The target is a DUF2188 domain-containing protein from Pseudomonas.

Target sequence: MSNYHVVPVGLHWELHIEGSNEALIKADTRLEVVSQLSVFMKRKAGSVKIHTRDDRLEEQRLYTGIDPTGFDQ

Starting nanobody, numbered sequentially along the chain: QVQLQESGGGLVQAGGSLRLSCAASGRISDLNSVGWYRQAPGKERELVATILRSGTGEYADSVRGRFTIARDNAKNTVYLQMNSLNPEDTAVYYCNAVRRDIVTYARTDYWGQGTQVTVSS

Modelled complex:
């Protein structure tokens, strides 16, 4: 299971996985990054911690990686 | 653990230039970003420019094309070159550094005390 973060980086937003500096998603706004999470996390199990502009944890979403037809992510 | 000291502020006429310096007590190459915020009276603090670990500089729209950020790792210093200044640039400018733990993803911010920039018409 992996932990991911949606964080502000300079004047844009990125999705990172803990243990890496790699931007898995990069976009100008948080909403743009967050809007891509359902597709990115398809068949992935983990948490996505979504930060505020001042980089505080605001929301955490859990993804099970289980069959999308019957289970909540 | 990281102390930041700004210098280079002052009074300048509109159209003029200033160069701000931010000297760090710790190794600046270990920081995820170093940048400048400013706060004018009655306004919220805003990001002006930042230089990322990669060396990429990013700028607020209001300063793009007029301000340039640069990093000197040997001197452990970040510079903000401010050209074509106007009275709306008047503010206290704060140096900010960010360290983010790659494993825990905990963020630590370090702030300088600020340096006043005043642009007269």
């Amino acid at each position: 299971m992996s932990n991911y973060h949606v964080v502000p980086v300079g004047l844009h937003w990125e999705l990172h996985i803990e243990g890496s500096n790699e931007a898995l998603i990069k976009a100008d706004t948080r909403l743009e990054v967050v809007s891509q999470l359902s597709v990115f996390m398809k068949r992935k199990a983990g948490s996505v911690k979504i930060h505020t502009r001042d980089d505080r944890l605001e929301e955490q979403r859990l993804y099970t990686g289980i069959d999308p037809t019957g289970f909540d992510q | 653990q990281v102390q930041l000291q700004e210098s280079g502020g002052g009074l300048v006429q509109a159209g003029g230039s200033l160069r701000l310096s931010c000297a760090a007590s710790g190794r600046i190459s270990d920081l995820n970003s170093v940048g400048w915020y400013r706060q004018a009276p009655g306004k919220e603090r805003e990001l002006v420019a930042t230089i990322l670990r990669s060396g990429t500089g990013e700028y607020a729209d209001s300063v793009r094309g007029r301000f340039t950020i640069a990093r000197d790792n040997a001197k452990n210093t970040v510079y903000l070159q401010m050209n074509s200044l106007n009275p709306e640039d008047t503010a206290v400018y704060y140096c900010n550094a960010v360290r983010r733990d790659i494993v825990t993803y905990a963020r630590t911010d370090y702030w300088g005390q600020g340096t006043q920039v005043t642009v007269s018409s």

All structures and binding outcomes here are a computer model's predictions about the interface, not measurements.

The first candidate makes two mutations in the binder's CDR3 loop, I102F and Y105F. Ile102 rests against the target's Gly19, and their backbones share a hydrogen bond. Tyr105 lies across the target's His5, Val7, His16 and Glu18, hydrogen bonding to His16. Together the mutations are expected to help, and this becomes the baseline.

Phe102 keeps the backbone bond and now lies against the target's Ser20 and Asn21, while Phe105 covers the same patch as tyrosine without the hydrogen bond. Elsewhere, the binder's Glu58 gains contact with target Leu11, and its Arg107 loses a salt bridge to target Asp55. Better packing may outweigh the lost polar contacts, but this comparison cannot credit either mutation alone.

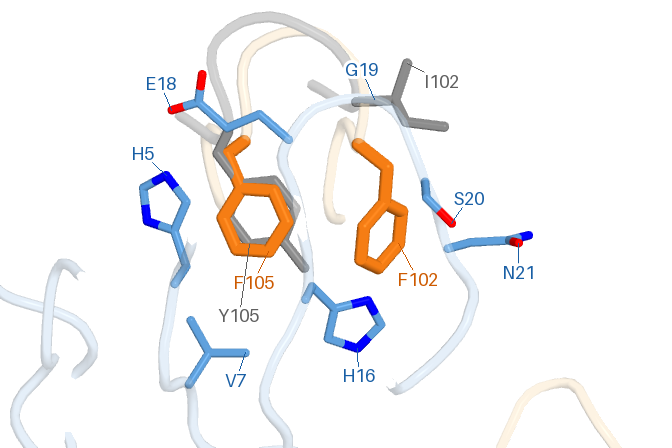
I102F and Y105F, with old side chains gray, new ones orange, and target residues His5, Val7, His16 and Glu18 through Asn21 blue. In every panel, a dashed line is a polar contact in that particular model; a bond that most other predictions lack is treated as absent in the text.

Next, F102D puts aspartate in place of the binder ring that meets the target's Ser20 and Asn21. The modelled interface deteriorates sharply, and the nanobody can no longer be placed with confidence. A short, charged side chain probably gives up the ring's packing while being costly to shield from water.

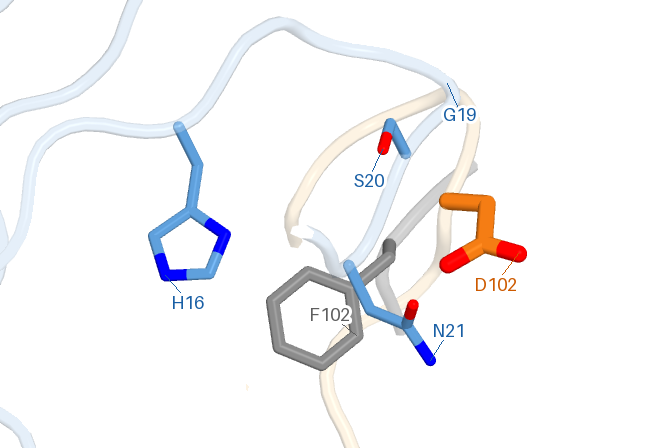
F102D beside the target's His16, Gly19, Ser20 and Asn21.

One step along CDR3, V103Q replaces a valine that only grazes the target's Gly19. This candidate outperforms the baseline in silico, so the mutation is carried forward. Gln103 makes only glancing contact with the target's Glu18 and Gly19, which does not explain the gain. A polar side chain may simply suit the edge of the interface.

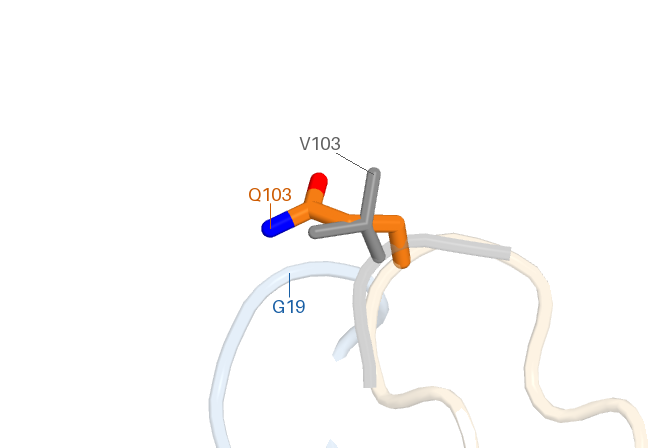
V103Q near the target's Gly19.

In CDR2, E58F swaps out a glutamate that touches the target's Leu11 and hydrogen bonds to both the Leu11 backbone and His12. The change is predicted to destabilize the complex severely, and no reliable binding arrangement emerges. Phenylalanine's side chain cannot make those hydrogen bonds, which is a likely cause.

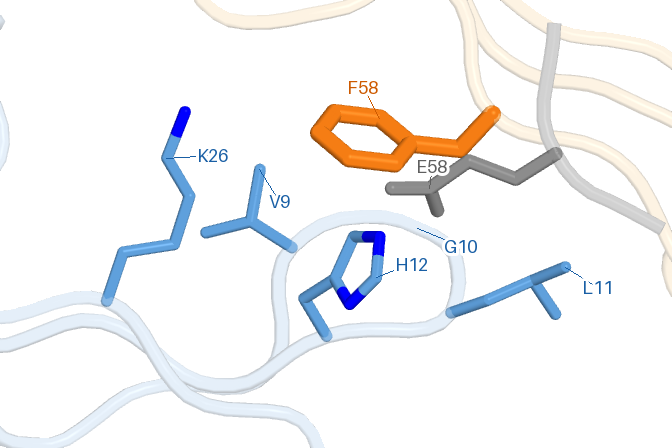
E58F with target residues Val9 through His12 and Lys26.

R100Y and F102Y bring two tyrosines into CDR3. Arg100 contacts the target's Val7 and forms a salt bridge with its Asp55, while Phe102 meets its Ser20 and Asn21. The modelled interaction gets much weaker.

Tyr100 still touches Val7 and adds a hydrogen bond to the backbone of target Pro8, but the salt bridge is gone. Tyr102 keeps its links to target Gly19 and Asn21 but loses Ser20, and the binder's Arg107 finds a hydrogen bond to the backbone of target Arg53. The missing charge pair is a plausible culprit, though either tyrosine could be responsible.

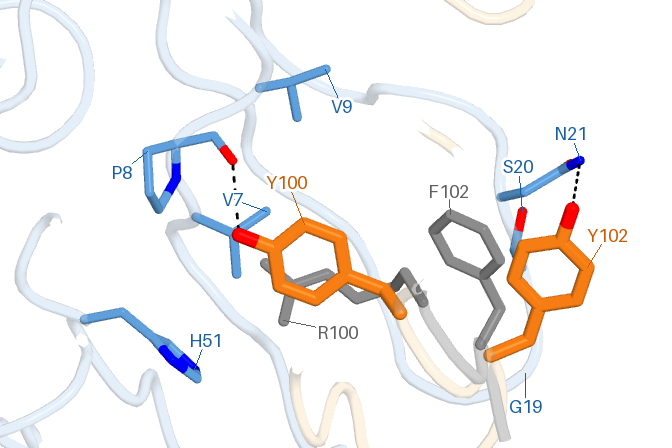
R100Y and F102Y among target residues including Val7, Pro8, Gly19, Ser20 and Asn21.

F105L exchanges the binder ring that, in the current baseline, sits against the target's His5, His16 and Glu18. It is expected to hurt considerably. Leu105 reaches the same residues, so the list of partners offers no explanation. Perhaps a flat aromatic face fits against the histidines better than a branched aliphatic chain does.

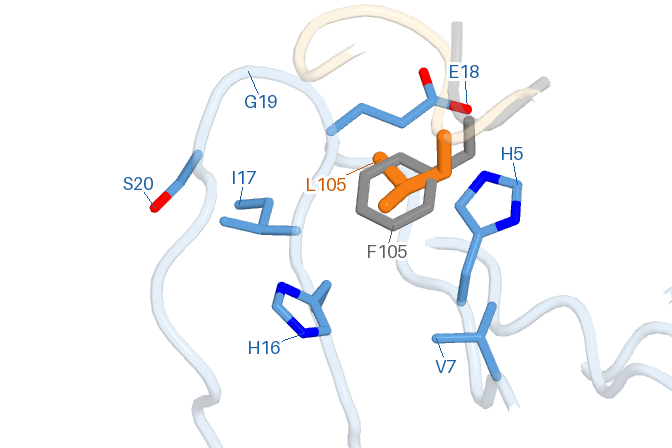
F105L with the target's His5, Val7 and His16 through Ser20.

Another candidate pairs E58H with F102H, changing both the binder glutamate bonded to target Leu11 and His12 and the ring beside target Ser20 and Asn21. It underperforms badly in silico, leaving the binding geometry uncertain. Histidine can form hydrogen bonds, but it lacks glutamate's negative charge and is more polar than phenylalanine. Either difference could matter.

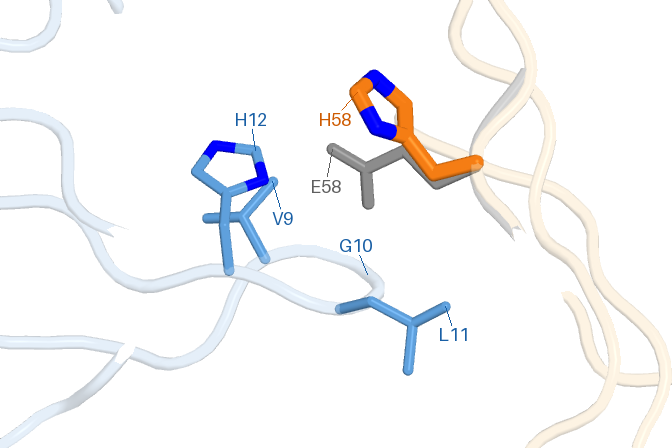
E58H, overlaid on the baseline's pose, near target residues Val9 through His12.

The same two binder positions are then changed by E58Y and F102M, replacing the partner of target Leu11 and His12 and the ring at target Ser20 and Asn21. The pair is predicted to destabilize the complex greatly, and there is no trustworthy placement to inspect. Tyrosine may be too bulky to reproduce glutamate's hydrogen bonds, although the flexible methionine could share the blame.

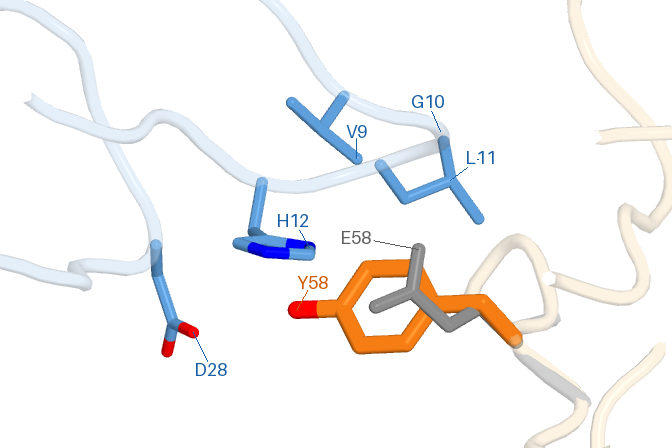
E58Y, superimposed on the baseline's pose, with target residues Val9 through His12 and Asp28.

L52H alters a CDR2 leucine that lightly brushes the target's Val9, Gly10 and His12. The modelled interface deteriorates markedly, with no dependable fit between the proteins. Such light contacts hardly account for so large an effect. Leucine may provide a nonpolar surface near Val9 or help CDR2 hold its shape.

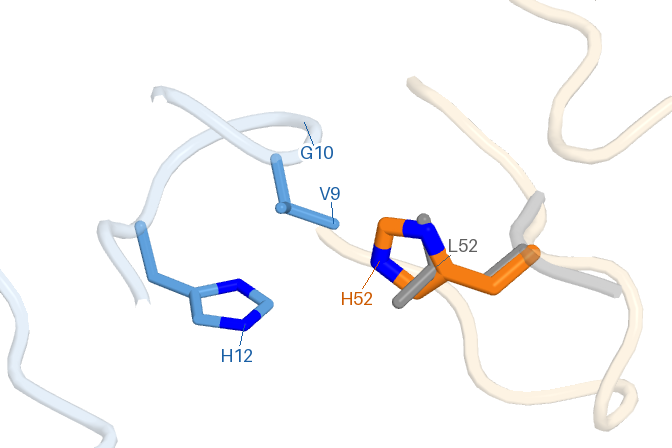
L52H, laid over the baseline's pose, beside the target's Val9, Gly10 and His12.

E58T and R100F come together in the next candidate. The binder's Glu58 hydrogen bonds to target Leu11 and His12, and its Arg100 touches target Val7 while pairing with Asp55. The result is a far weaker modelled interaction and an unresolved binding mode. Threonine is probably too short for glutamate's bonds, and phenylalanine cannot form a salt bridge, but their effects cannot be separated.

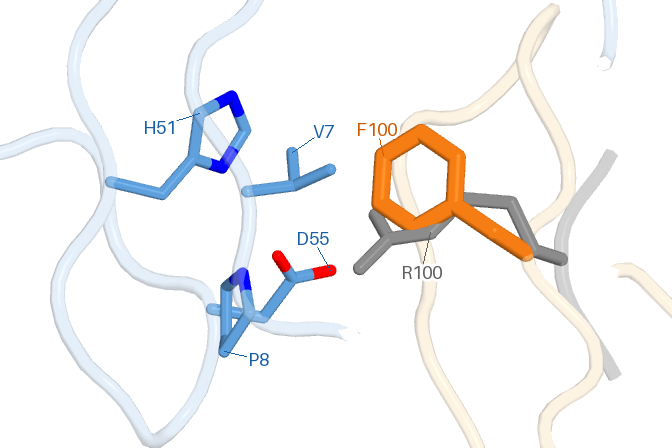
R100F with the target's Val7, Pro8, His51 and Asp55.

With F105W, the binder ring facing the target's His5, His16 and Glu18 becomes a larger indole. In silico, this underperforms by a wide margin. Trp105 retains those partners and adds target Val7, and the binder's Phe102 gains packing against target Gly19. The extra contacts do not explain the decline. Taken with the leucine result, it suggests that this patch is particular about both size and shape.

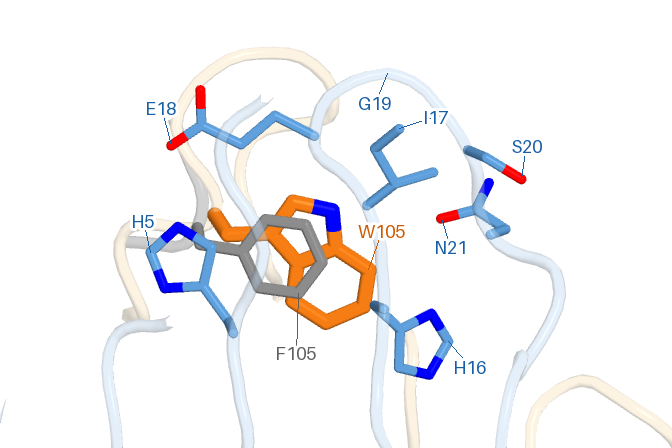
F105W against the target's His5 and His16 through Asn21.

F102L and F105A replace both CDR3 phenylalanines, the first lying against target Ser20 and Asn21 and the second against target His5, His16 and Glu18. The combination is expected to hurt a great deal, and the model cannot settle on a convincing complex. Alanine would leave much of the histidine patch uncovered, though leucine at 102 may add to the loss.

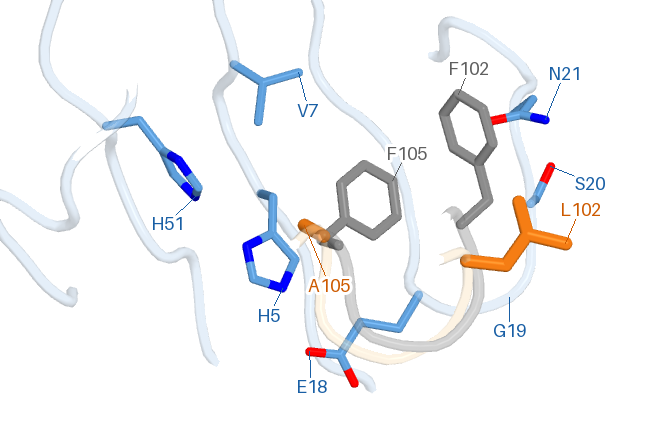
F102L and F105A with the target's His5, Val7, Glu18 through Asn21, and His51.

F102I restores the binder's original isoleucine in place of the ring beside target Ser20 and Asn21. The modelled interaction gets weaker. Ile102 keeps the backbone bond to target Gly19 and touches Gly19, Ser20 and Asn21, and the salt bridge from binder Arg107 to target Asp55 returns. Since only one residue changes, this isolates a predicted advantage for phenylalanine here, possibly from its broader face against the target loop.

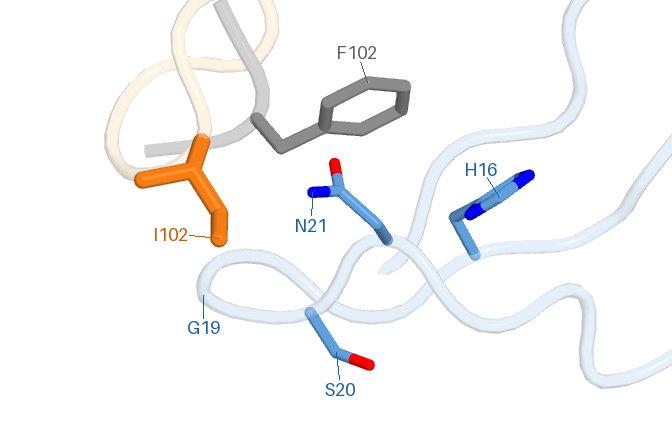
F102I next to the target's His16, Gly19, Ser20 and Asn21.

F102V tries valine at the same binder position, again replacing the ring that meets target Ser20 and Asn21. The mutation is predicted to destabilize the complex. Val102 holds the backbone bond and contacts target Gly19 and Ser20, but not Asn21. The binder's Arg107 regains its salt bridge to target Asp55, while its framework Leu47 loses contact with target Gly10. Branched nonpolar residues seem able to preserve the backbone pairing without matching the ring's packing.

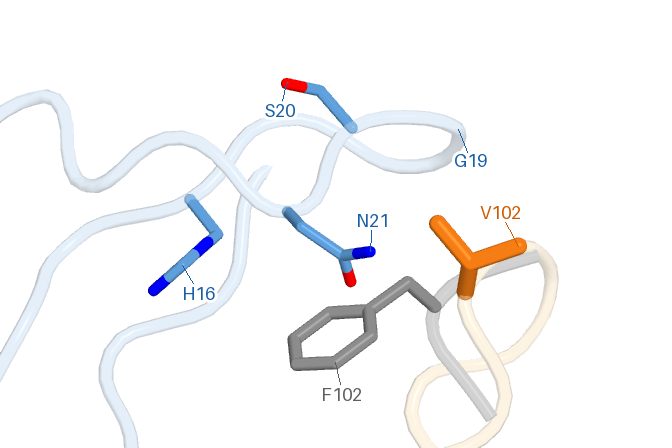
F102V alongside the target's His16, Gly19, Ser20 and Asn21.

Over in CDR1, N32D puts a negative charge on a position whose asparagine has no consistent contact with the target. The modelled interface improves, and this candidate becomes the baseline. Asp32 has no steady target partner either, so contacts leave the gain unexplained. An indirect effect on loop shape or electrostatics is possible.

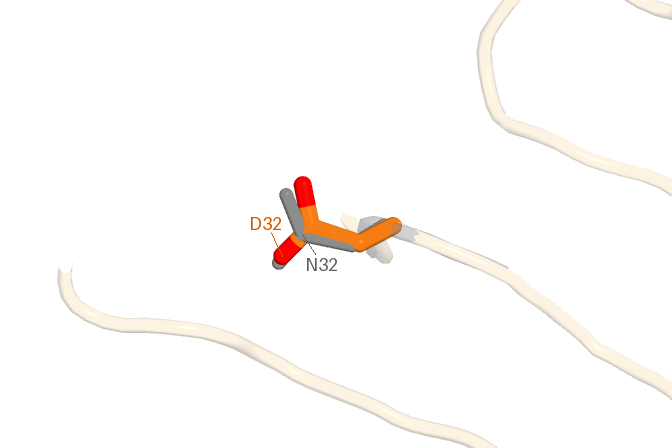
N32D on the binder, with no target residue near enough to be drawn.

F105R introduces a long, positively charged side chain where the binder's ring now spans target His5, Val7, His16 and Glu18. A much weaker modelled interaction follows.

Arg105 stays against His5 and hydrogen bonds to target His16 and Asn21, but gives up the rest of the ring's packing. Other binder residues adjust: Arg53 meets target Asn21, Arg100 bonds to the backbone of target Pro8, Phe102 leans on target Gly19, and Thr50 loses target Gly10. The new contacts apparently cannot make up for a well-fitted ring.

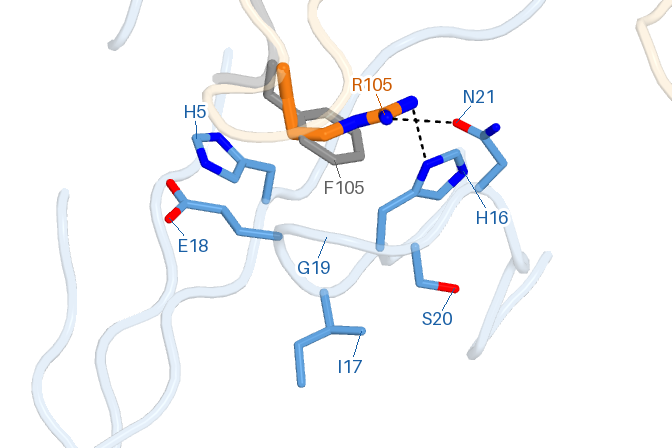
F105R among the target's His5 and His16 through Asn21.

L52F and R107N change CDR2 and CDR3 together. Leu52 skims the target's Val9, Gly10 and His12, while Arg107 rests against its Asp55. This candidate underperforms heavily in silico and yields no clear docking geometry. The larger ring might crowd the target, or the shorter, neutral asparagine might fall short of Asp55, but neither mutation is tested alone.

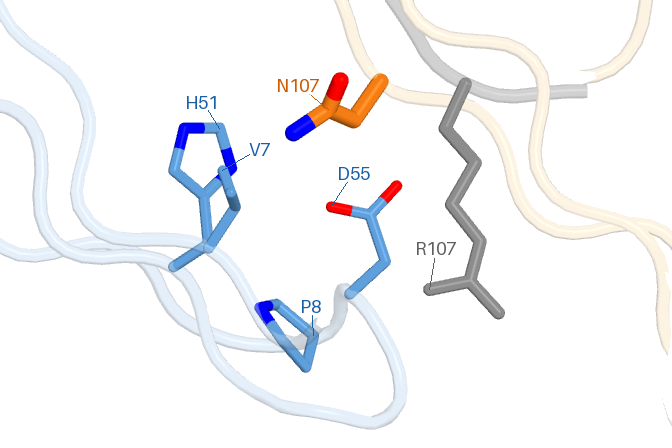
R107N with target residues Val7, Pro8, His51 and Asp55.

The best design overall carries N32D, I102F, V103Q and Y105F. It far outperforms the starting nanobody in silico, and its interface is predicted with confidence.

Final sequence: QVQLQESGGGLVQAGGSLRLSCAASGRISDLDSVGWYRQAPGKERELVATILRSGTGEYADSVRGRFTIARDNAKNTVYLQMNSLNPEDTAVYYCNAVRRDFQTFARTDYWGQGTQVTVSS

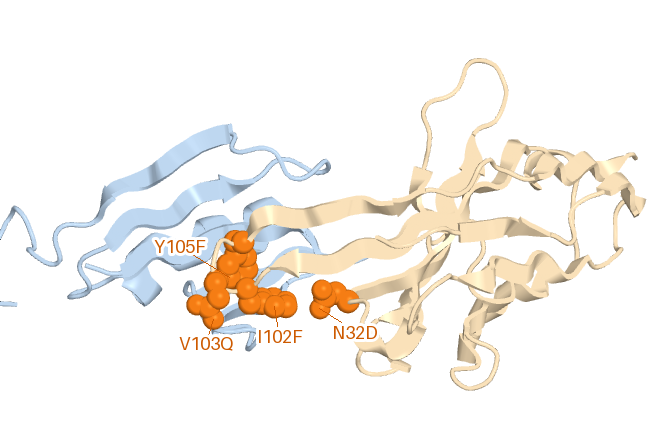
The final complex, with the target pale blue, the binder pale orange and the side chains changed by N32D, I102F, V103Q and Y105F as orange spheres.

For this target, the predictions favor two phenylalanines in the binder's CDR3. Phe102 combines a backbone hydrogen bond to target Gly19 with packing against Ser20 and Asn21, and it is preferred over isoleucine, valine and especially aspartate. Phe105 covers target His5, Val7, His16 and Glu18, where leucine, tryptophan and arginine all fare far worse. Its merit relative to the original tyrosine is never isolated.

Around those rings, the predictions favor keeping the binder's Glu58 to hydrogen bond with target Leu11 and His12, and its positively charged Arg100 to pair with target Asp55, though Arg100 is only ever changed alongside another residue. The binder's Leu47 and Thr50 add packing near target Gly10, Leu52 is best left as leucine, and Arg107 touches target Asp55 without needing a salt bridge. Glutamine at binder position 103 and aspartate at 32 are expected to help despite little or no direct contact.

The changes to avoid are replacing Glu58 with a ring, putting charge on either phenylalanine site, and shrinking or enlarging Phe105. Several candidates gain hydrogen bonds or extra contacts and still underperform, so the modelled interface appears to reward side chains that fit their patch more than ones that simply touch more of the target.